# Fitting a nanobody to a Klebsiella DUF2913 family protein

The surface this nanobody covers on its target, a DUF2913 family protein from Klebsiella, combines largely hydrophobic strand residues with helices and loops that carry several charges. Every structure and outcome here is computed, with binding judged from predicted interfaces rather than measured.

Target sequence: MLDTFESQTTDQLGYFAWCALVALGLARQEGKATNQVSEHVFISNWLNKAWKDKRFPKSTAPELTGLIKRARAEGIAANLEKVLYALFKKCTRSIIEQSELFRLNFAIDGFKRYGWNTILTTARDWKVLTKCDPSMVEGNALIIDNKSLYSSFNDSGYLLKPLELKVFGDKAFFINLLKRFYLPVVATGDDSVFLLTPERTEYIRNTIIRSKLSDFHSAKIHSNTTLSLSSGIR

Starting nanobody: EVQLLESGGGEVQPGGSLRLSCAASGFTVSDYNMHWYRQAPGKQREWVSTIIGNNFKIYAESVKGRFTISRDNAKNTLYLQMSSLRAEDTAVYYCARSYGSLDDPDVWGQGTLVTVKP

Predicted complex (target, then binder):
């Protein structure tokens, strides 16, 4: 069995950095962070609140508290946006190069770390759960049909056909976490079901990489001045 | 020995509340899907609620908003908190478990009677 503890720590740090960059981008769009000073104050306050609220796992504590101390000691010279972007890229660089199945498995571990129920189910149970009204359900869950999972990927781990993902609970978090692993999903006519769609060969990979780089370059370019919400679904 | 033992049933007035308990032995409740079913006199057994994993909970339409399923891992016990009880809730209530499946329980309790008097 692979050492999932080290993978979980890197994954959690990458997600932490991503959340900070998105928060800054939203603040810029809302006019709350309009220059280097107000951006620094916003990021500093966001970091302190995240620490106080214990928003991220204990494994992120050294980085989070280190950034808080750096922000306090250096002010705008800390260049927190640049540091956070570098942390994000370092923690996710190898993920971009992995197959869709590898990235999906990594995302599932992420959901588990954030308290989600991740359920691999039978076709029978899938039908039962598909009929559940969201009002009949309490809690966060990601549900995947076992047969669909095995039949949707080739031996190299690339997705061959759309995979249905059933989601109850915080759908915005679901979308954002999958986006971090470069697994964009599309809504369906059923509020509880999303589709993970195949990358075409190199074109789809290049398009997803360009889109994700554009999201982060837009965020980074606009985060030297303004972070853009064009980085995806919320 | 794998066993499920329900308790907490009794008589209650309409609008009243009861808390059912299901003590499990021989296995850990958090490793299984845990269910409540009920059977009214002369009727087929019907599903009431299921808890999966940590806190993913599903309720039958007839009980949503009135019943709450929960568990206490330290006591290895499943609960059903029932409120706003109605005459139609009169039934024998069964605790059940399943492994990996929602619709094929492999262990059942003996049941506890809930009577909602007019």
């Amino acid at each position: 069995m692979l050492d999932t503890f080290e993978s979980q720590t890197t994954d959690q740090l990458g997600y932490f950095a991503w959340c900070a960059l998105v928060a800054l981008g939203l603040a810029r769009q809302e006019g709350k962070a309009t220059n280097q000073v107000s951006e620094h104050v916003f990021i500093s306050n966001w970091l302190n609140k995240a620490w106080k609220d214990k928003r991220f796992p204990k494994s992120t504590a050294p980085e989070l508290t280190g950034l808080i101390k750096r922000a306090r000691a250096e002010g705008i010279a800390a260049n927190l946006e640049k540091v956070l972007y570098a942390l994000f890229k370092k923690c996710t660089r190898s993920i971009i190069e992995q197959s869709e199945l590898f990235r999906l498995n990594f995302a599932i571990d992420g959901f588990k770390r954030y308290g989600w129920n991740t359920i691999l189910t039978t076709a029978r149970d899938w039908k039962v759960l598909t009929k559940c009204d969201p009002s009949m359900v309490e809690g966060n869950a990601l549900i995947i049909d076992n047969k669909s999972l095995y039949s949707s990927f080739n031996d190299s781990g690339y997705l061959l056909k759309p995979l249905e993902l059933k989601v109850f609970g915080d759908k915005a978090f679901f979308i954002n976490l999958l986006k971090r692993f470069y697994l964009p999903v599309v809504a369906t006519g059923d509020d509880s079901v999303f589709l993970l769609t195949p990358e075409r060969t190199e074109y789809i990979r290049n398009t997803i990489i360009r889109s994700k780089l554009s999201d982060f370059h837009s965020a980074k370019i606009h985060s030297n001045t303004t972070l853009s919400l064009s980085s995806g679904i919320r | 020995e794998v066993q499920l033992l329900e308790s907490g049933g009794g008589e209650v007035q309409p609008g009243g509340s009861l808390r059912l308990s299901c003590a499990a032995s021989g296995f850990t409740v958090s490793d299984y899907n845990m269910h409540w079913y009920r059977q009214a006199p002369g009727k087929q057994r019907e599903w009431v609620s299921t808890i999966i994993g940590n806190n993913f909970k599903i309720y039958a339409e007839s009980v949503k908003g009135r019943f709450t399923i929960s568990r206490d891992n330290a006591k290895n016990t499943l609960y059903l908190q029932m409120s706003s009880l109605r005459a139609e809730d009169t039934a024998v209530y069964y605790c059940a478990r399943s492994y990996g499946s929602l619709d094929d329980p492999d262990v059942w309790g003996q049941g506890t009677l809930v009577t909602v008097k007019p």

Residues are numbered sequentially along each chain, not by an antibody scheme. Each mutant is made from the running best, initially the starting nanobody, and compared with it.

## CDR2 and the target's strands and loops

Problem: Binder Lys57 lies against target Glu138, and their backbones share a hydrogen bond. If K57R were made, would you predict a stronger or weaker binder?

Solution: Neither; predicted binding is comparable, so Lys57 stays. Arg57 keeps the backbone bond and forms a salt bridge with Glu138, while binder Lys64 settles against target Ser135. Extra contacts need not bring a gain.

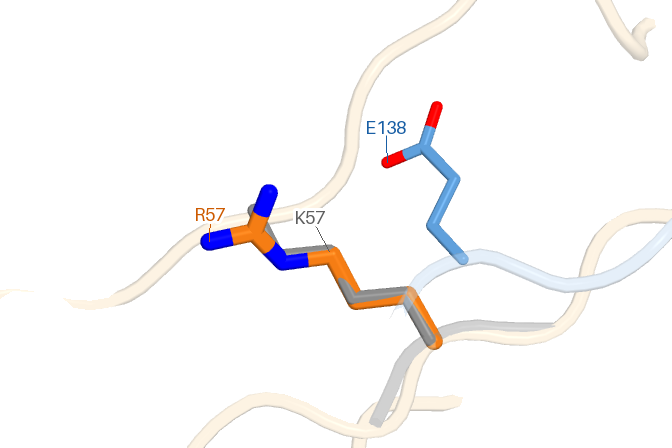
K57R beside target Glu138, with the old side chain gray, the new one orange and the target blue. Each close-up shows one of several predicted models, with close polar atoms joined by dashes; the discussion ignores those that don't recur across predictions.

Problem: Binder Phe56 nestles among target Asn117, Ile119, Val137, Ala141, Ile143 and Phe168. Does the F56S mutant gain or lose predicted affinity?

Solution: It loses a great deal of predicted affinity and is dropped. No reliable pose emerges; serine is probably too small and polar for this mostly hydrophobic patch.

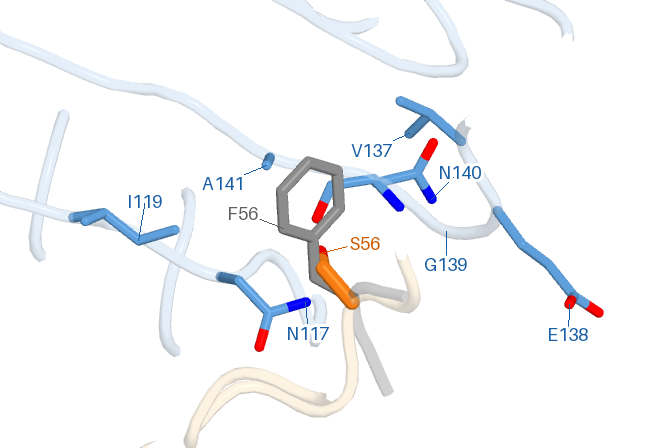
F56S with target Asn117, Ile119, Val137 and Ala141.

Problem: Binder Gly53 grazes target Asn117, and Phe56 covers the hydrophobic patch. In the model, do G53Q and F56V together tighten or loosen the complex?

Solution: They loosen the modelled complex greatly, leaving its arrangement uncertain, and neither is kept. Valine may lack the ring's reach, though Gln53 could also be responsible.

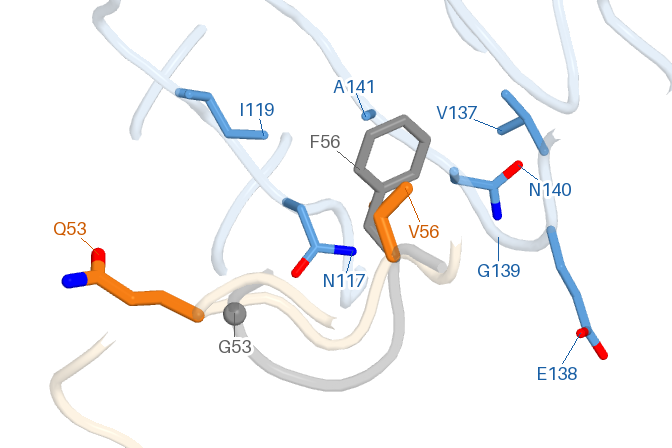
G53Q and F56V with target Asn117, Ile119, Val137 and Ala141.

Problem: Binder Tyr59 hydrogen-bonds to target Met136, backbone to backbone. Would you expect Y59Q to give a stronger or weaker binder?

Solution: Neither; the prediction is about the same, and Tyr59 stays. Gln59 rests against Met136 and preserves the backbone bond, which presumably needs no particular side chain.

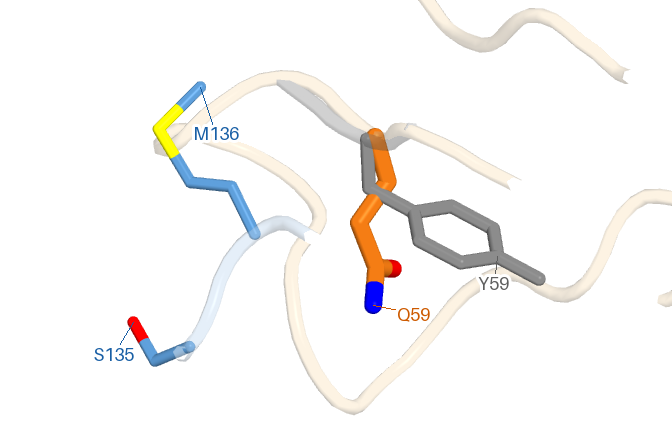
Y59Q with target Ser135 and Met136.

Problem: F56R replaces the binder ring lying against target Ile119, Val137 and their neighbours. Does predicted affinity rise or fall?

Solution: Predicted affinity falls steeply, with no dependable pose, so Phe56 stays. Arginine is large, but burying its charge among hydrophobic residues is probably costly.

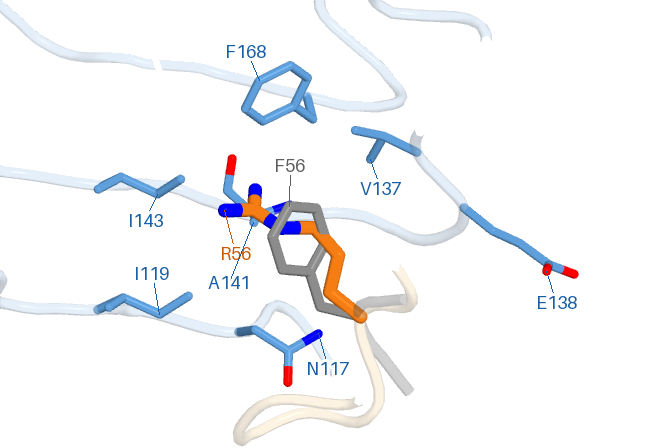
F56R with target Ile119, Val137, Ala141, Ile143 and Phe168.

## CDR2 together with CDR3

Problem: Binder Phe56 occupies the hydrophobic patch, while Asp103 leans on target Arg124 in a salt bridge, near the like-charged target Asp125. Do F56P and D103Y tighten or loosen the modelled complex?

Solution: The modelled complex is far looser, and both edits are discarded. The binder cannot be placed with confidence. Losing the ring could explain this, but the effect of Tyr103 cannot be separated.

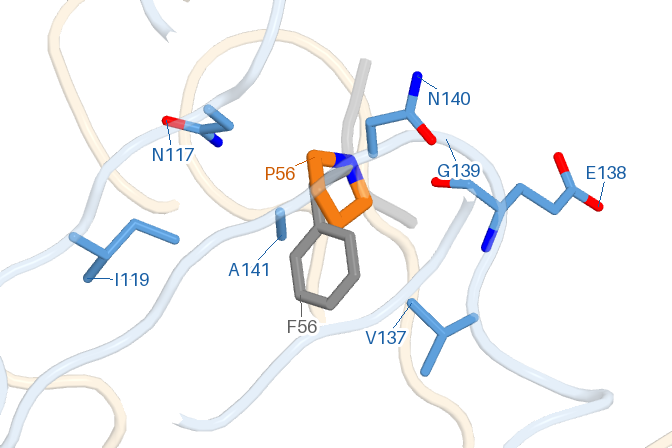
F56P with target Asn117, Ile119, Val137 and Ala141.

Problem: Binder Asn54 and Tyr59 make backbone hydrogen bonds with target Asn117 and Met136, respectively. With N54R and Y59N, would you predict a stronger or weaker binder?

Solution: Stronger, by prediction, and this mutant becomes the running best. Both backbone bonds persist, and binder Lys64 now presses against target Ser135. That contact also appears with K57R without benefit, so the contacts do not explain the gain, and neither edit alone can be credited.

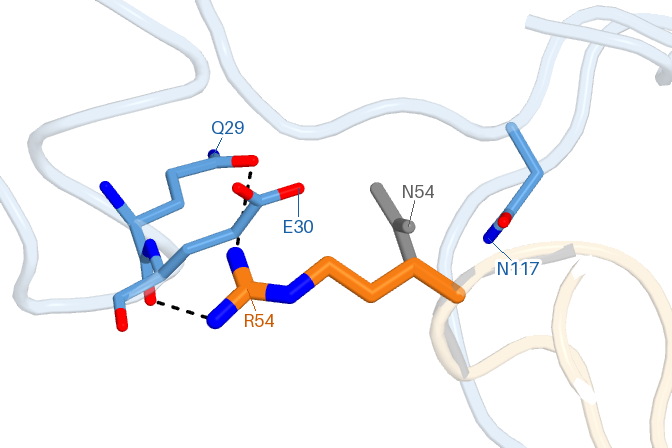
N54R with target Gln29, Glu30 and Asn117.

## Around target Arg124 and Asp125

Problem: Binder Leu102 sits against target Asp125 and Leu129, with a backbone hydrogen bond to Asp125. Does the L102R mutant gain or lose predicted affinity?

Solution: It suffers a large predicted loss and yields no trustworthy pose, so Leu102 stays. Despite the nearby acid, this helical surface seems to prefer a hydrophobic partner for Leu129.

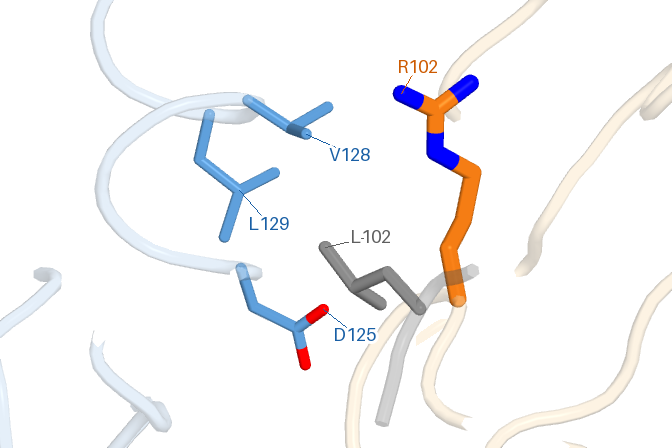
L102R with target Asp125, Val128 and Leu129.

Problem: Binder Asn33, in CDR1, has no consistent contact with the target. In the model, does N33Y tighten or loosen the complex?

Solution: It tightens the modelled complex and joins the running best. Tyr33 only brushes target Ile119 and Asp125, but binder Leu102 now also reaches target Val128. The larger side chain may fill space at the interface and help seat CDR3.

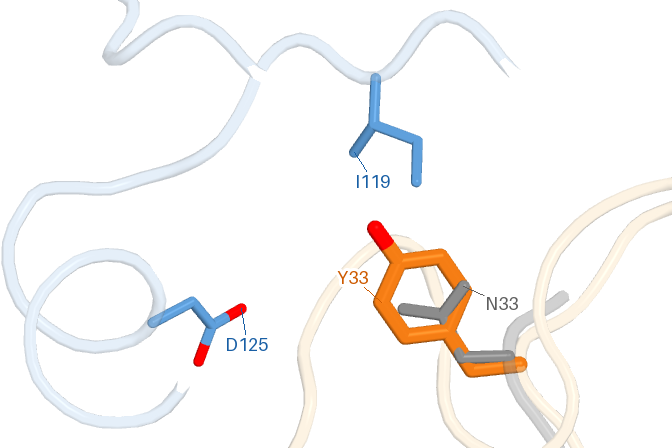
N33Y with target Ile119 and Asp125.

Problem: Binder Ser101 lightly touches target Asp125. If S101E were made, would you expect stronger or weaker binding?

Solution: Weaker binding is predicted, so Ser101 stays. Glu101 hydrogen-bonds to target Thr122 and lies against Arg124, but brings its negative charge near Asp125. The pose shifts: binder Trp47 meets target Met136, while binder Lys64 loses a salt bridge with target Asp133. Repulsion and the lost bridge plausibly outweigh the new contacts.

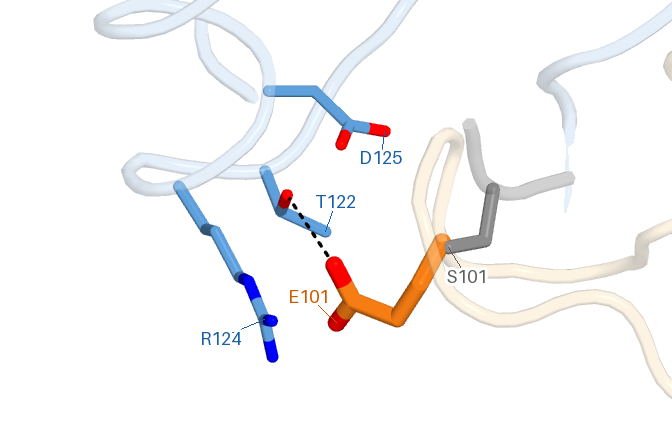
S101E with target Thr122, Arg124 and Asp125.

## Across the CDR2 and CDR3 contacts

Problem: Binder Ile58 skims target Leu129, Cys132, Met136 and Val137, and binder Asp104 just reaches target Arg124. Do I58F and D104K together raise or lower predicted affinity?

Solution: They lower predicted affinity sharply, and neither is kept. No convincing pose results. Phenylalanine might crowd its neighbours, or lysine might repel Arg124; the pair does not tell us which matters.

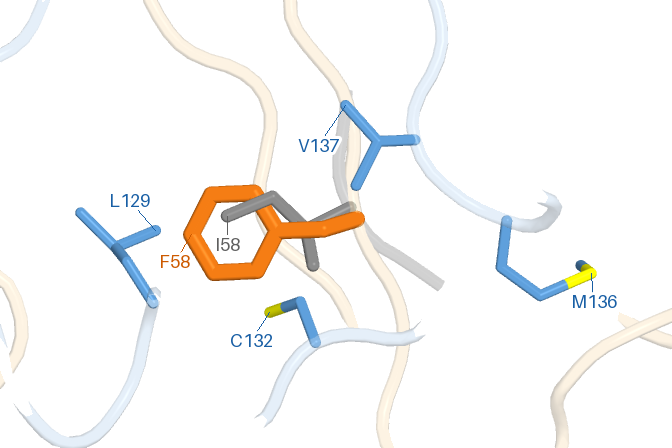
I58F with target Leu129, Cys132, Met136 and Val137.

Problem: F56Q puts a neutral amide where the binder's ring meets target Ile119, Phe168 and the surrounding patch. Does the modelled complex tighten or loosen?

Solution: It loosens greatly in the model, with no settled pose, and Phe56 stays. As with serine and arginine, the likely cause is the loss of a broad hydrophobic face.

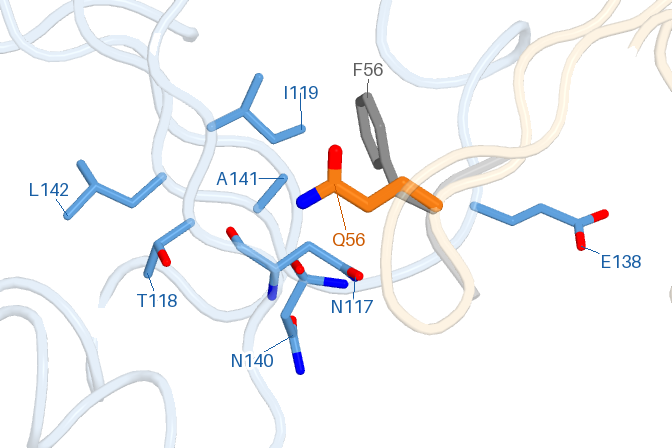
F56Q with target Asn117, Ile119, Glu138 and Ala141.

Problem: Binder Asn55 hydrogen-bonds to target Asn117. Would you predict N55E to make a stronger or weaker binder?

Solution: Weaker, in the prediction, so Asn55 stays. Glu55 lacks that bond and makes only glancing contact with target Asn117, Glu138 and Gly139. The missing bond probably matters, and an acid near Glu138 may add to the cost.

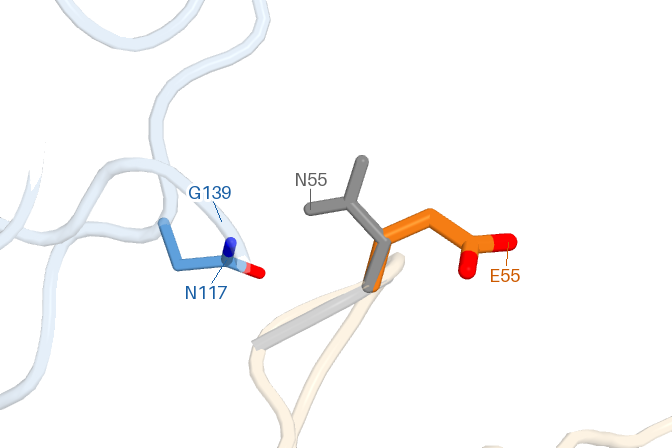
N55E with target Asn117 and Gly139.

Problem: Binder Asp103 rests on target Arg124 and forms a salt bridge with it, close to target Asp125. Does the D103Q mutant gain or lose predicted affinity?

Solution: It gains predicted affinity and becomes the running best. Gln103 still rests on Arg124, now with a hydrogen bond, and binder Ser101 gains a hydrogen bond to Asp125. Relief from repulsion appears to be worth more than the salt bridge.

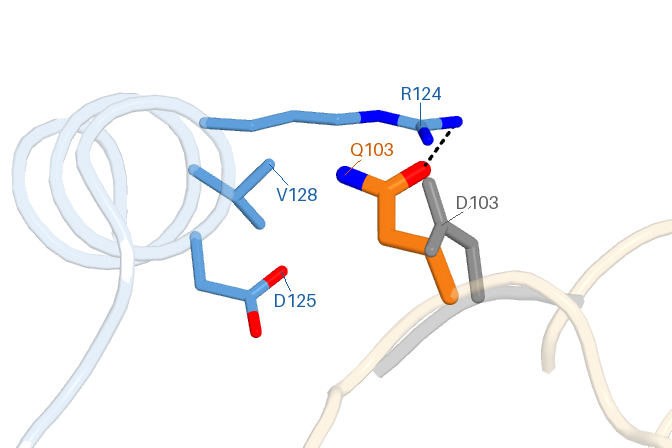
D103Q with target Arg124, Asp125 and Val128.

Problem: Binder Lys57 lies along target Glu138, their backbones hydrogen-bonded. In the model, does K57H tighten or loosen the complex?

Solution: It loosens the modelled complex, so Lys57 stays. His57 keeps both contacts and adds a hydrogen bond to Glu138, so the contacts alone do not explain the loss. Since lysine and arginine perform alike, a long, positive side chain may suit this acid better than mostly neutral histidine.

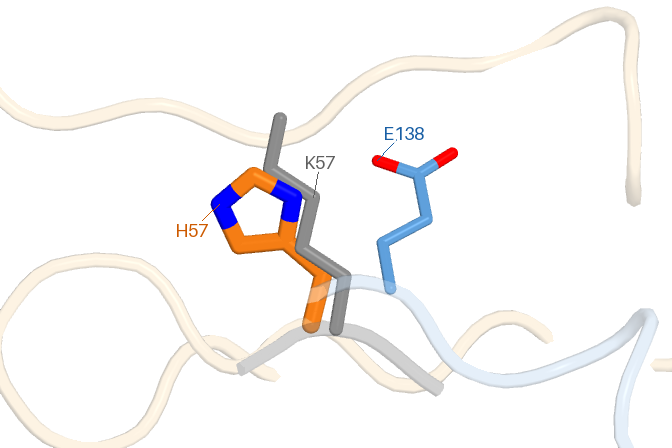
K57H with target Glu138.

## The whole interface

The best design overall carries N33Y, N54R, Y59N and D103Q. Its predicted binding is far better than the starting nanobody's, and its interface is modelled with confidence.

Final nanobody: EVQLLESGGGEVQPGGSLRLSCAASGFTVSDYYMHWYRQAPGKQREWVSTIIGRNFKINAESVKGRFTISRDNAKNTLYLQMSSLRAEDTAVYYCARSYGSLQDPDVWGQGTLVTVKP

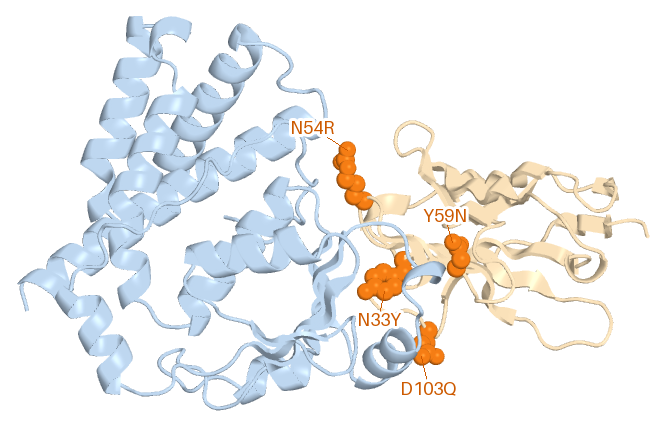
The final complex, with the target pale blue, the binder pale orange and the side chains changed by N33Y, N54R, Y59N and D103Q as orange spheres.

What does this target want from a binder? The predictions favor two hydrophobic anchors: binder Phe56 on the patch around target Ile119, Val137 and Phe168, and binder Leu102 against target Val128 and Leu129. Every mutant replacing either fares far worse, although only arginine is tried at 102.

Along CDR2, they favor Asn55 for its hydrogen bond to target Asn117, and lysine or arginine at 57 beside target Glu138. Binder positions 54 and 59 make backbone bonds and accept other side chains, with Arg54 and Asn59 favored as a pair. In CDR1, tyrosine is preferred to asparagine at 33.

In CDR3, the predictions favor neutral hydrogen-bonding residues, Ser101 and Gln103, near target Asp125, while binder Asp104 supplies a salt bridge to target Arg124 in the final model. They argue against acids at binder positions 55, 101 and 103, histidine at 57, the combination of Phe58 and Lys104, and trading a hydrophobic anchor for a small, polar or charged side chain.